# Mutating a nanobody against a DUF7674 family protein

Our target was a DUF7674 family protein from Enterobacterales, or possibly one domain of it. The site was a largely helical surface with a short loop, mixing acidic, small polar and hydrophobic side chains.

The target sequence: MLSDDFLMRQSLLFSLVGKALVNQLASLNHSEKSALFQHIETGMRSDNDELATAVATGLVESLVTASDENESVWKEIEAYLHVESKKHALAWKNFGQ

The starting nanobody: QVQLVESGGGLVQAGGSLRLSCAASGRIFIGAAVGWFRQAQGKEREFVATIILFRGPTYYTNSVKGRFTISRDDATNTVYLQMNSLKPEDTAIYYCAATQLGAGIRINDESSYDYWGQGTQVTVSS

Predicted structure:
């Protein structure tokens, strides 16, 4: 399987995960949210450039997009995002504004 | 918006080298993909190479792997395509393309790219 096919499929899957996370956010408790957002940050910090890129351009950007119409949902996401994932999410949100 | 200007095309003998430049003006998101496509006379435009600016992973079509290298210089907002061991079948108009669309883009699909340069001719003689 070619490297570009893998990144494209992985990024698409991560975008679906981000959308699902936004849709399920209200059903998660604080501990579950903290763990999920820590895993997202671990992915952003991965030494595997392809994985980190897919997390950034797939998962993190979709969290922003899927919460566009609901400021309270976005504010909760922003509060749970860690350093690298928050930096990227805010960059995307501000770029699209 | 973003404007892309290619340069560096020309005539070269088989086995030779060229370096194409794509200078971008305007705002470019850190997650953007910038790449090269080419169109030989009478053929469909095809993917050549792309770099994603976040972390810089690179991707190539099979026929150019090992011969072409895509790179960037963030200081000058320029993406390069170094083309070595050129063959007559590399003859084409080379286009720089960029997209700032988020998740799920297909980096080897020209329909994913929103901004295009004018093209620069590369001719490889035998």
């Amino acid at each position: 399987m070619l490297s570009d096919d893998f990144l494209m499929r992985q990024s698409l899957l991560f975008s679906l995960v981000g959308k699902a996370l936004v849709n399920q956010l209200a059903s998660l408790n604080h501990s579950e949210k903290s763990a999920l957002f820590q895993h997202i940050e671990t992915g952003m910090r991965s030494d595997n450039d392809e994985l980190a890129t897919a997390v950034a351009t797939g998962l993190v950007e979709s969290l922003v997009t899927a919460s566009d119409e609901n400021e309270s949902v976005w504010k909760e996401i922003e509060a749970y995002l860690h350093v690298e994932s928050k930096k990227h999410a805010l960059a995307w949100k501000n770029f699209g504004q | 918006q973003v404007q892309l200007v290619e340069s560096g095309g020309g005539l070269v003998q088989a086995g030779g080298s060229l370096r194409l430049s794509c200078a971008a003006s305007g705002r470019i998101f850190i997650g953007a993909a910038v790449g090269w496509f080419r169109q030989a006379q009478g053929k469909e435009r095809e993917f050549v190479a792309t770099i994603i600016l976040f972390r810089g992973p690179t991707y190539y079509t099979n026929s150019v792997k090992g011969r072409f290298t895509i790179s960037r210089d963030d200081a000058t907002n320029t993406v390069y395509l170094q083309m070595n061991s050129l063959k007559p079948e590399d003859t084409a108009i080379y286009y720089c393309a960029a997209t700032q669309l988020g998740a799920g883009i297909r980096i080897n699909d020209e329909s994913s790219y929103d901004y295009w340069g004018q093209g620069t001719q590369v001719t490889v003689s035998s």

Every structure and outcome here was computed, and nothing was measured in an assay. Residues are numbered sequentially along each chain, without an antibody scheme. Each candidate was made by mutating the running best, initially the starting nanobody.

## Phe29 to Tyr

We begin in CDR1, where Phe29 nestled against the target's Glu61, His88, Ala91, Trp92 and Phe95. Judged against the running best, the Tyr variant's predicted hold was far looser. No reliable binding arrangement emerged. This largely hydrophobic patch may have had no room or partner for a hydroxyl.

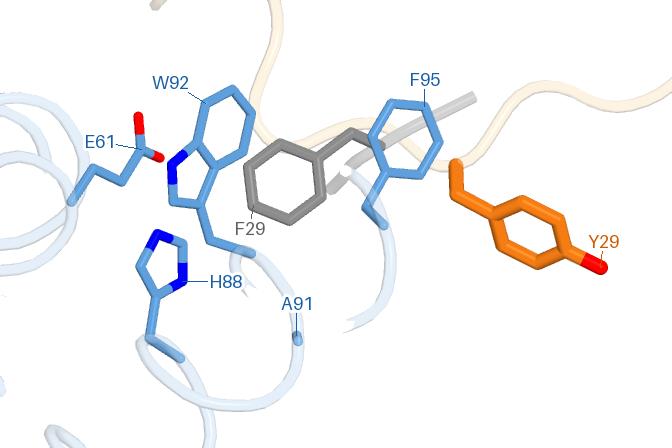
Phe29 to Tyr, overlaid on the earlier pose near target Glu61, His88, Trp92 and Phe95, with the old side chain gray, the new orange and the target blue. Each close-up shows one of several predicted models, with close polar atoms joined by dashes; a bond that most other predictions lack is treated as absent in the text.

## Gly104 to Ala

In CDR3, Gly104 grazed the target's Ser11 and Leu12. With Ala, predicted binding stayed about where it was. Ala also brushed target Ser15 and Thr57, so a methyl apparently fitted without adding much. We kept Gly.

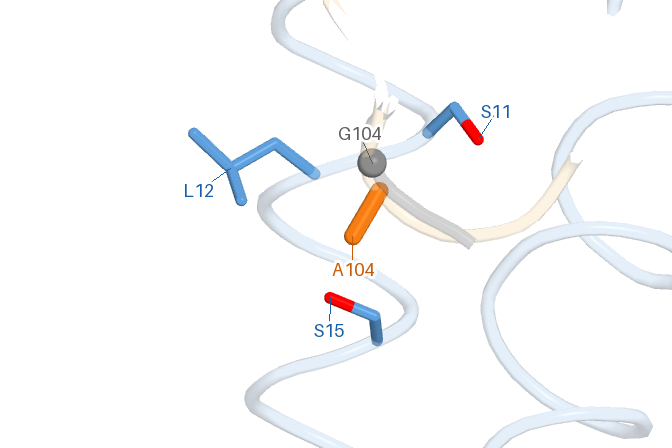
Gly104 to Ala beside target Ser11, Leu12 and Ser15.

## Phe29 to Ile and Tyr59 to Asn

Phe29 occupied its aromatic patch, while Tyr59 in CDR2 rested on the target's Ser3, Asp4 and Leu7. This candidate's predicted affinity sank below the running best. Ile29 found no lasting contact, Asn59 only skimmed target Asp4, and the nanobody shifted, losing Phe54's backbone hydrogen bond to target Thr53. Either missing ring could have been responsible.

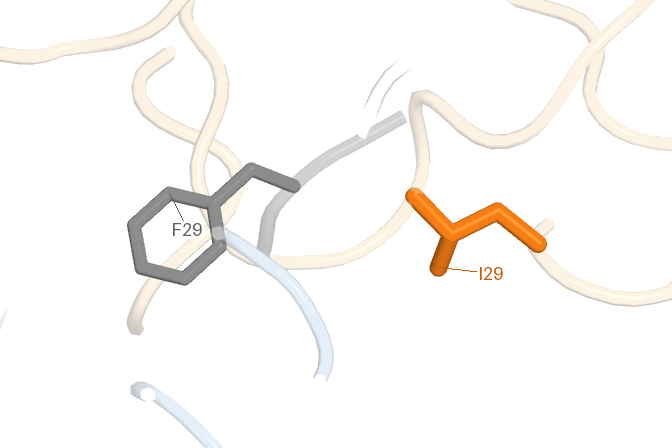
Phe29 to Ile, with the old binder overlaid on the new pose and no target residue near enough to draw.

## Phe54 to Pro and Arg55 to Gly

In CDR2, Phe54 touched the target's Met44, Ala52, Thr53, Ala56 and His88. Arg55 formed a salt bridge with target Asp49 and hydrogen bonds to the backbone of Met44 and Ser46. The pair gave what was likely a far poorer binder in the prediction. The complex could not be placed with confidence, perhaps because ring, charge and loop geometry all changed together.

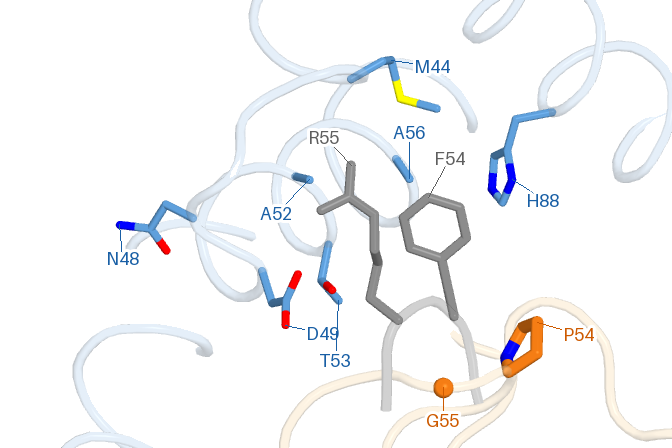
Phe54 to Pro and Arg55 to Gly, overlaid on the earlier pose near target Met44, Asp49, Thr53 and His88.

## Arg27 to Leu and Phe54 to Tyr

Arg27 in CDR1 leaned on the target's Phe95, and Phe54 sat between target Met44 and His88. Together, these mutations were expected to lower affinity. Leu27 made no persistent contact, while Tyr54 kept target Met44, Thr53 and Ala56. This candidate alone could not tell us which mutation was costly.

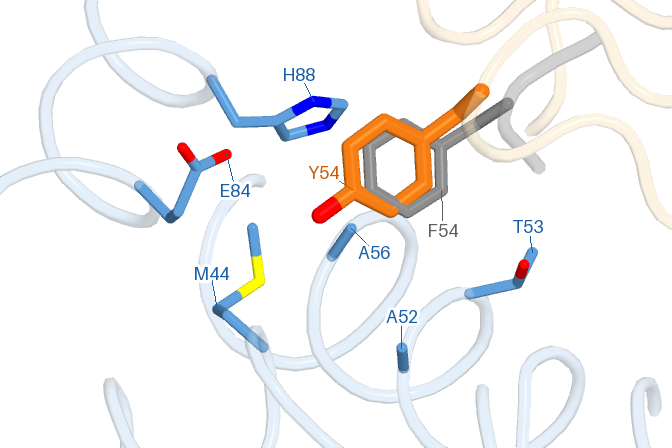
Phe54 to Tyr among target Met44, Thr53, Ala56 and His88.

## Phe29 to Tyr and Arg55 to Gln

Phe29 lay against the target's Trp92 and Phe95, and Arg55 paired with target Asp49. Against the running best, this variant's modelled grip was much weaker. It had no dependable pose. Tyr29 had done that alone, so the cost of losing Arg55's charge stayed unknown.

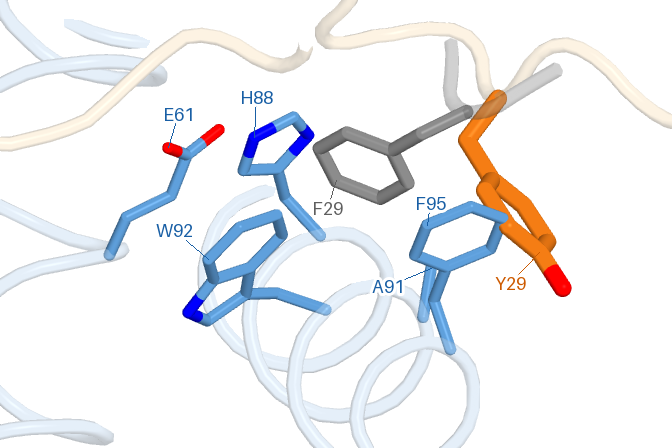
Phe29 to Tyr, overlaid on the earlier pose near target His88, Trp92 and Phe95.

## Asn108 to Asp

Asn108 in CDR3 lightly touched the target's Asp4, Asp5 and Met8. With Asp, predicted binding got far worse. No convincing complex formed. Asp is almost the same shape as Asn, so repulsion from the target's aspartates was the likely cause.

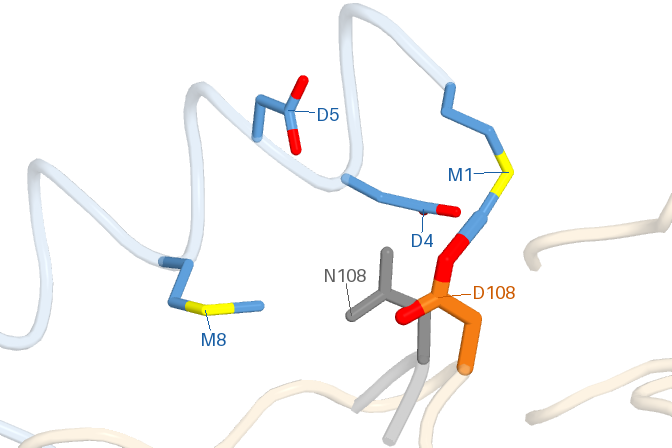
Asn108 to Asp beside target Asp4, Asp5 and Met8.

## Phe54 to Ile

Phe54 spanned the target's surface from Met44 to His88, its backbone hydrogen bonded to target Thr53. The Ile variant's computed affinity fell far below the running best. Its position on the target was uncertain. Hydrophobicity was evidently not enough, and a branched side chain probably could not replace a flat ring.

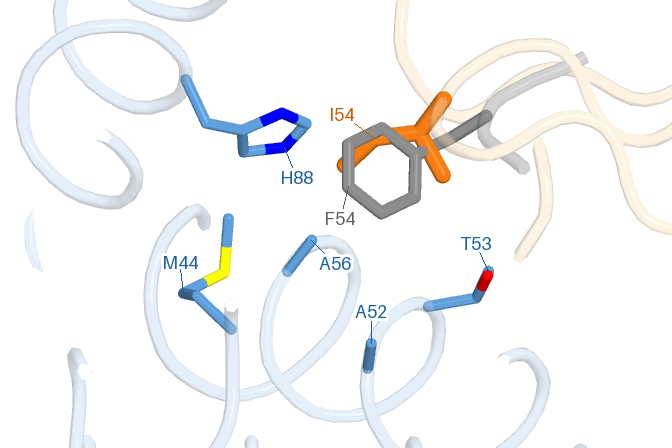
Phe54 to Ile among target Met44, Thr53, Ala56 and His88.

## Phe54 to Tyr

The same Phe54, lying over the target's Thr53 and Ala56, now became Tyr with no other change. This was predicted to be a better binder, and it became the running best. Tyr54 retained the backbone hydrogen bond and touched target Thr53, Ala56 and His88. Elsewhere, framework Phe47 and Tyr59 reached target Met8, and Arg55 reached target Ala52. The ring may have seated the nanobody more snugly. In hindsight, Leu27 was the likely liability in the earlier pair.

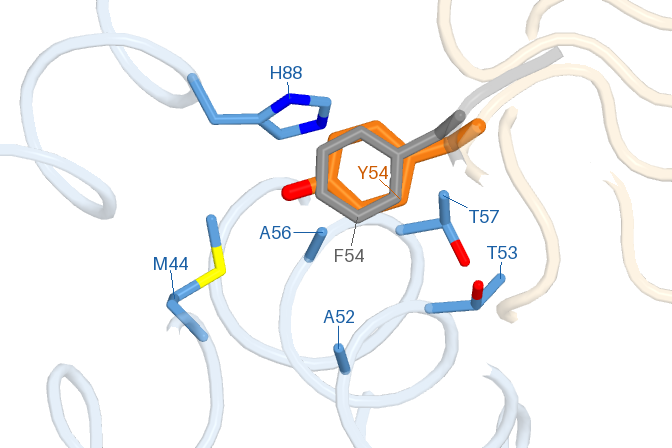
Phe54 to Tyr among target Thr53, Ala56, Thr57 and His88.

## Gly104 to Trp

In the running best, Gly104's backbone hydrogen bonded to the target's Ser15. Trp here was expected to reduce affinity. It reached target Leu12, but that bond disappeared, as did the newly gained contacts to target Met8 and Ala52. A spot that tolerated a methyl was probably too tight for an indole.

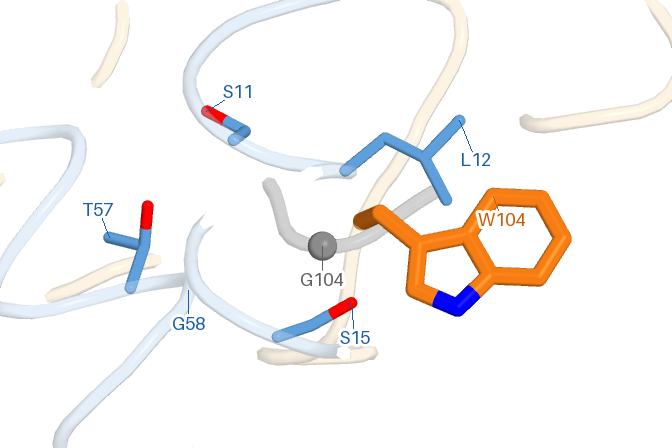
Gly104 to Trp near target Ser11, Leu12, Ser15 and Thr57.

## Leu101 to Ala

Leu101 in CDR3 made only glancing contact with the target's Trp92. The Ala variant's predicted hold was firmer, and we carried it forward. Ala101 settled against that tryptophan, while Tyr59 traded target Asp4 for Glu50. A shorter side chain may have let the loop approach more closely.

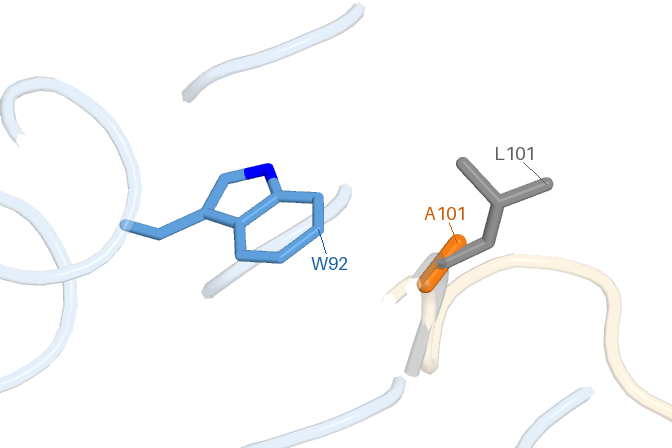
Leu101 to Ala beside target Trp92.

## Ile30 to Ser

Ile30 in CDR1 rested against the target's His88. With Ser, modelled binding got worse. Ser30 had no stable contact, and Gly104 lost its hydrogen bond to target Ser15. Ile's nonpolar bulk probably helped steady this side of the interface.

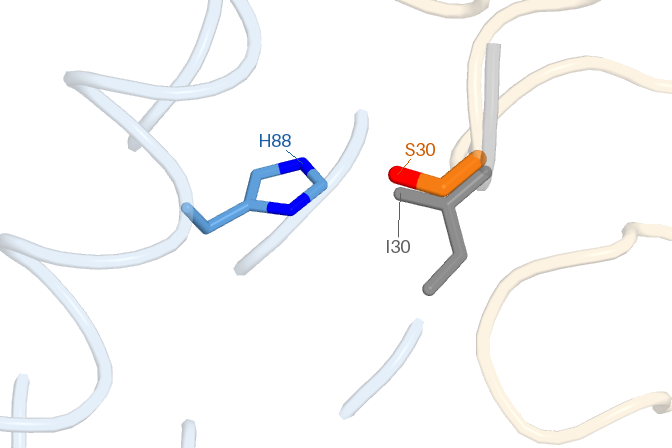
Ile30 to Ser beside target His88.

## Arg27 to Lys and Ile107 to Gln

Arg27 touched the target's Phe95 and hydrogen bonded to its backbone, while Ile107 in CDR3 lay against target Met8. This candidate's predicted affinity rose above the running best, and both mutations were kept. Lys27 still touched Phe95, without the hydrogen bond, and Gln107 still touched Met8. Phe29 and Ala103's backbone gained contacts with target Glu61, and Tyr59 regained target Asp4, though Gln100 left Phe95. The loops may have settled better, but neither mutation could be credited alone.

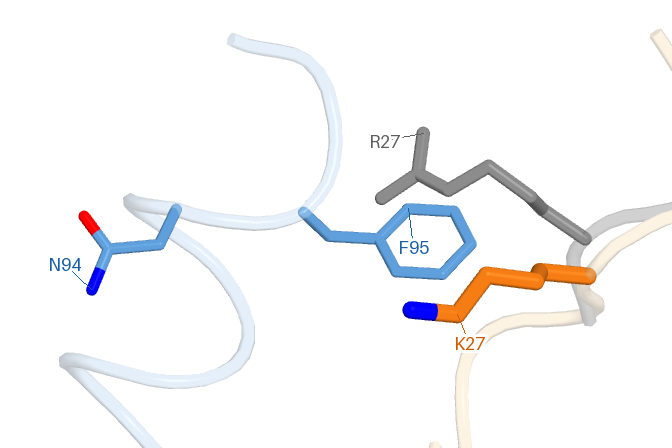
Arg27 to Lys beside target Asn94 and Phe95.

## Phe29 to Ile

Phe29 still sat among the target's Glu61, His88, Ala91, Trp92 and Phe95. Ile alone gave a much poorer predicted binder. No trustworthy pose was found. Taken with the Tyr result, this suggested a patch suited specifically to an unsubstituted phenyl ring.

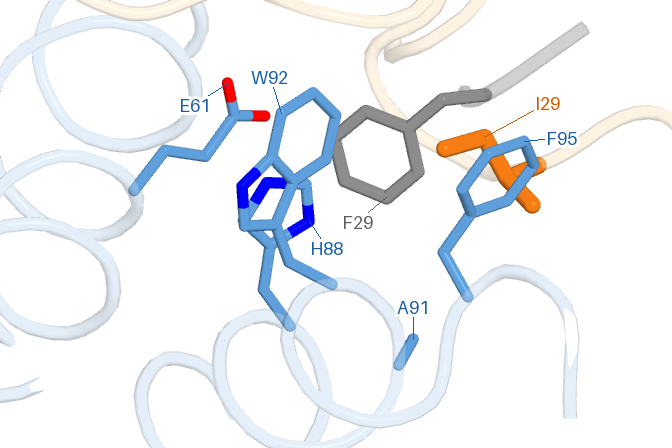
Phe29 to Ile among target Glu61, His88, Trp92 and Phe95.

## Ile52 to Thr and Tyr54 to Thr

Ile52 in CDR2 pressed on the target's Thr53, which Tyr54 also contacted, along with Ala56, Thr57 and His88. The two threonines were expected to lower affinity sharply. The binding arrangement was left unresolved. That fitted a need for a ring at 54, although Thr52 may have contributed.

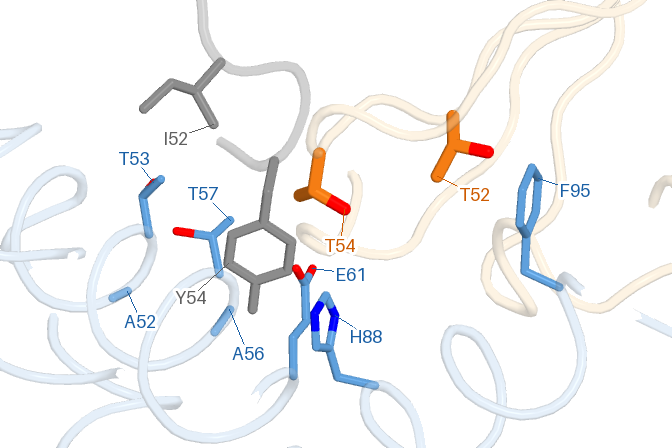
Ile52 to Thr and Tyr54 to Thr near target Thr53, Ala56, Thr57 and His88.

## Arg55 to Leu and Pro57 to Arg

Arg55 held the target's Asp49 and the backbone of Met44 and Ser46, while Pro57 in CDR2 touched target Thr53. This variant's computed hold was far looser than the running best's. It had no credible placement. Leu cannot make Arg's polar bonds, and losing Pro may have loosened the loop, but we could not separate those effects.

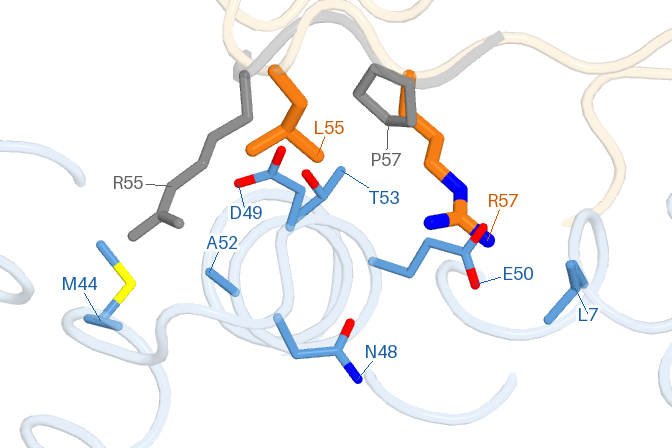
Arg55 to Leu and Pro57 to Arg, overlaid on the earlier pose near target Met44, Asp49, Glu50 and Thr53.

## Tyr59 to Phe and Gly104 to Val

Tyr59 covered the target's Asp4, Leu7 and Met8, and Gly104 bonded to target Ser15. With both mutations, predicted binding got much worse. Phe59 kept only Leu7, and Val104 merely grazed target Ser11. Gly102 lost its hydrogen bond to Ser11, and Tyr54 and Ala103 lost packing against target Thr57 and Glu61, respectively. Crowding at 104 would fit the Trp result, but the missing hydroxyl could also have mattered.

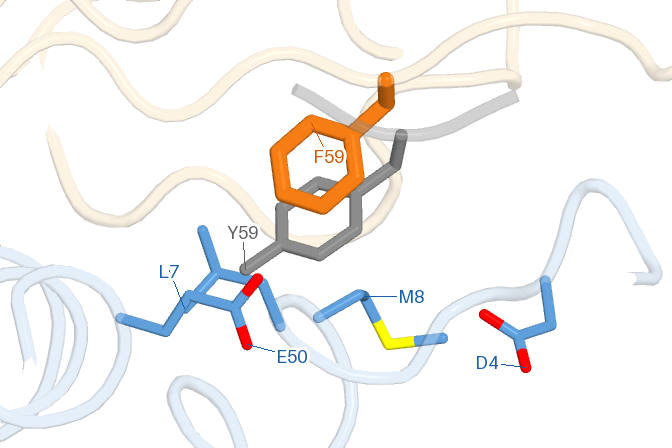
Tyr59 to Phe near target Asp4, Leu7, Met8 and Glu50.

## What this target wants

The best design overall carried Arg27 to Lys, Phe54 to Tyr, Leu101 to Ala and Ile107 to Gln. It was predicted to bind far better than the start, with a confidently modelled interface.

Its sequence: QVQLVESGGGLVQAGGSLRLSCAASGKIFIGAAVGWFRQAQGKEREFVATIILYRGPTYYTNSVKGRFTISRDDATNTVYLQMNSLKPEDTAIYYCAATQAGAGIRQNDESSYDYWGQGTQVTVSS

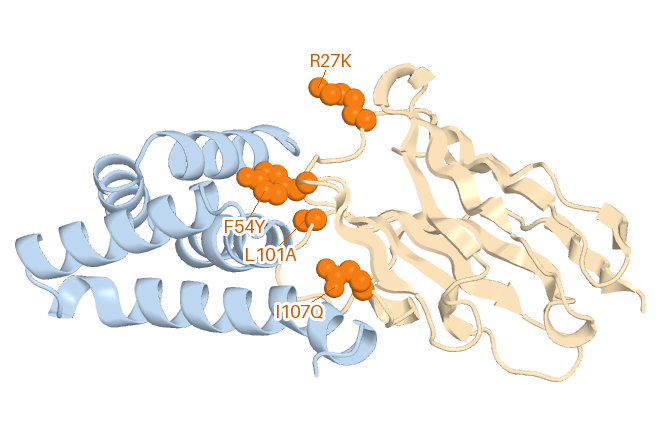
The final complex, with the target pale blue, the nanobody pale orange and the mutated side chains as orange spheres.

The predictions favored two aromatic anchors on the binder: Phe29 against the target's His88, Trp92 and Phe95, and a ring at 54, preferably Tyr, over target Thr53 and Ala56. Nonpolar Ile30 and a long, positive side chain at 27 appeared to support them. Arg55 at target Asp49 and Tyr59 at target Leu7 and Met8 also looked worth keeping, though neither was changed alone.

In CDR3, the predictions favored small residues, Ala at 101 and Gly or Ala at 104, along a stretch whose backbone hydrogen bonded to the target's Ser11, Ser15, Thr57 and Glu61. They argued against Tyr or Ile at 29, nonaromatic residues at 54, bulk at 104, and negative charge at 108, next to the target's Asp4 and Asp5.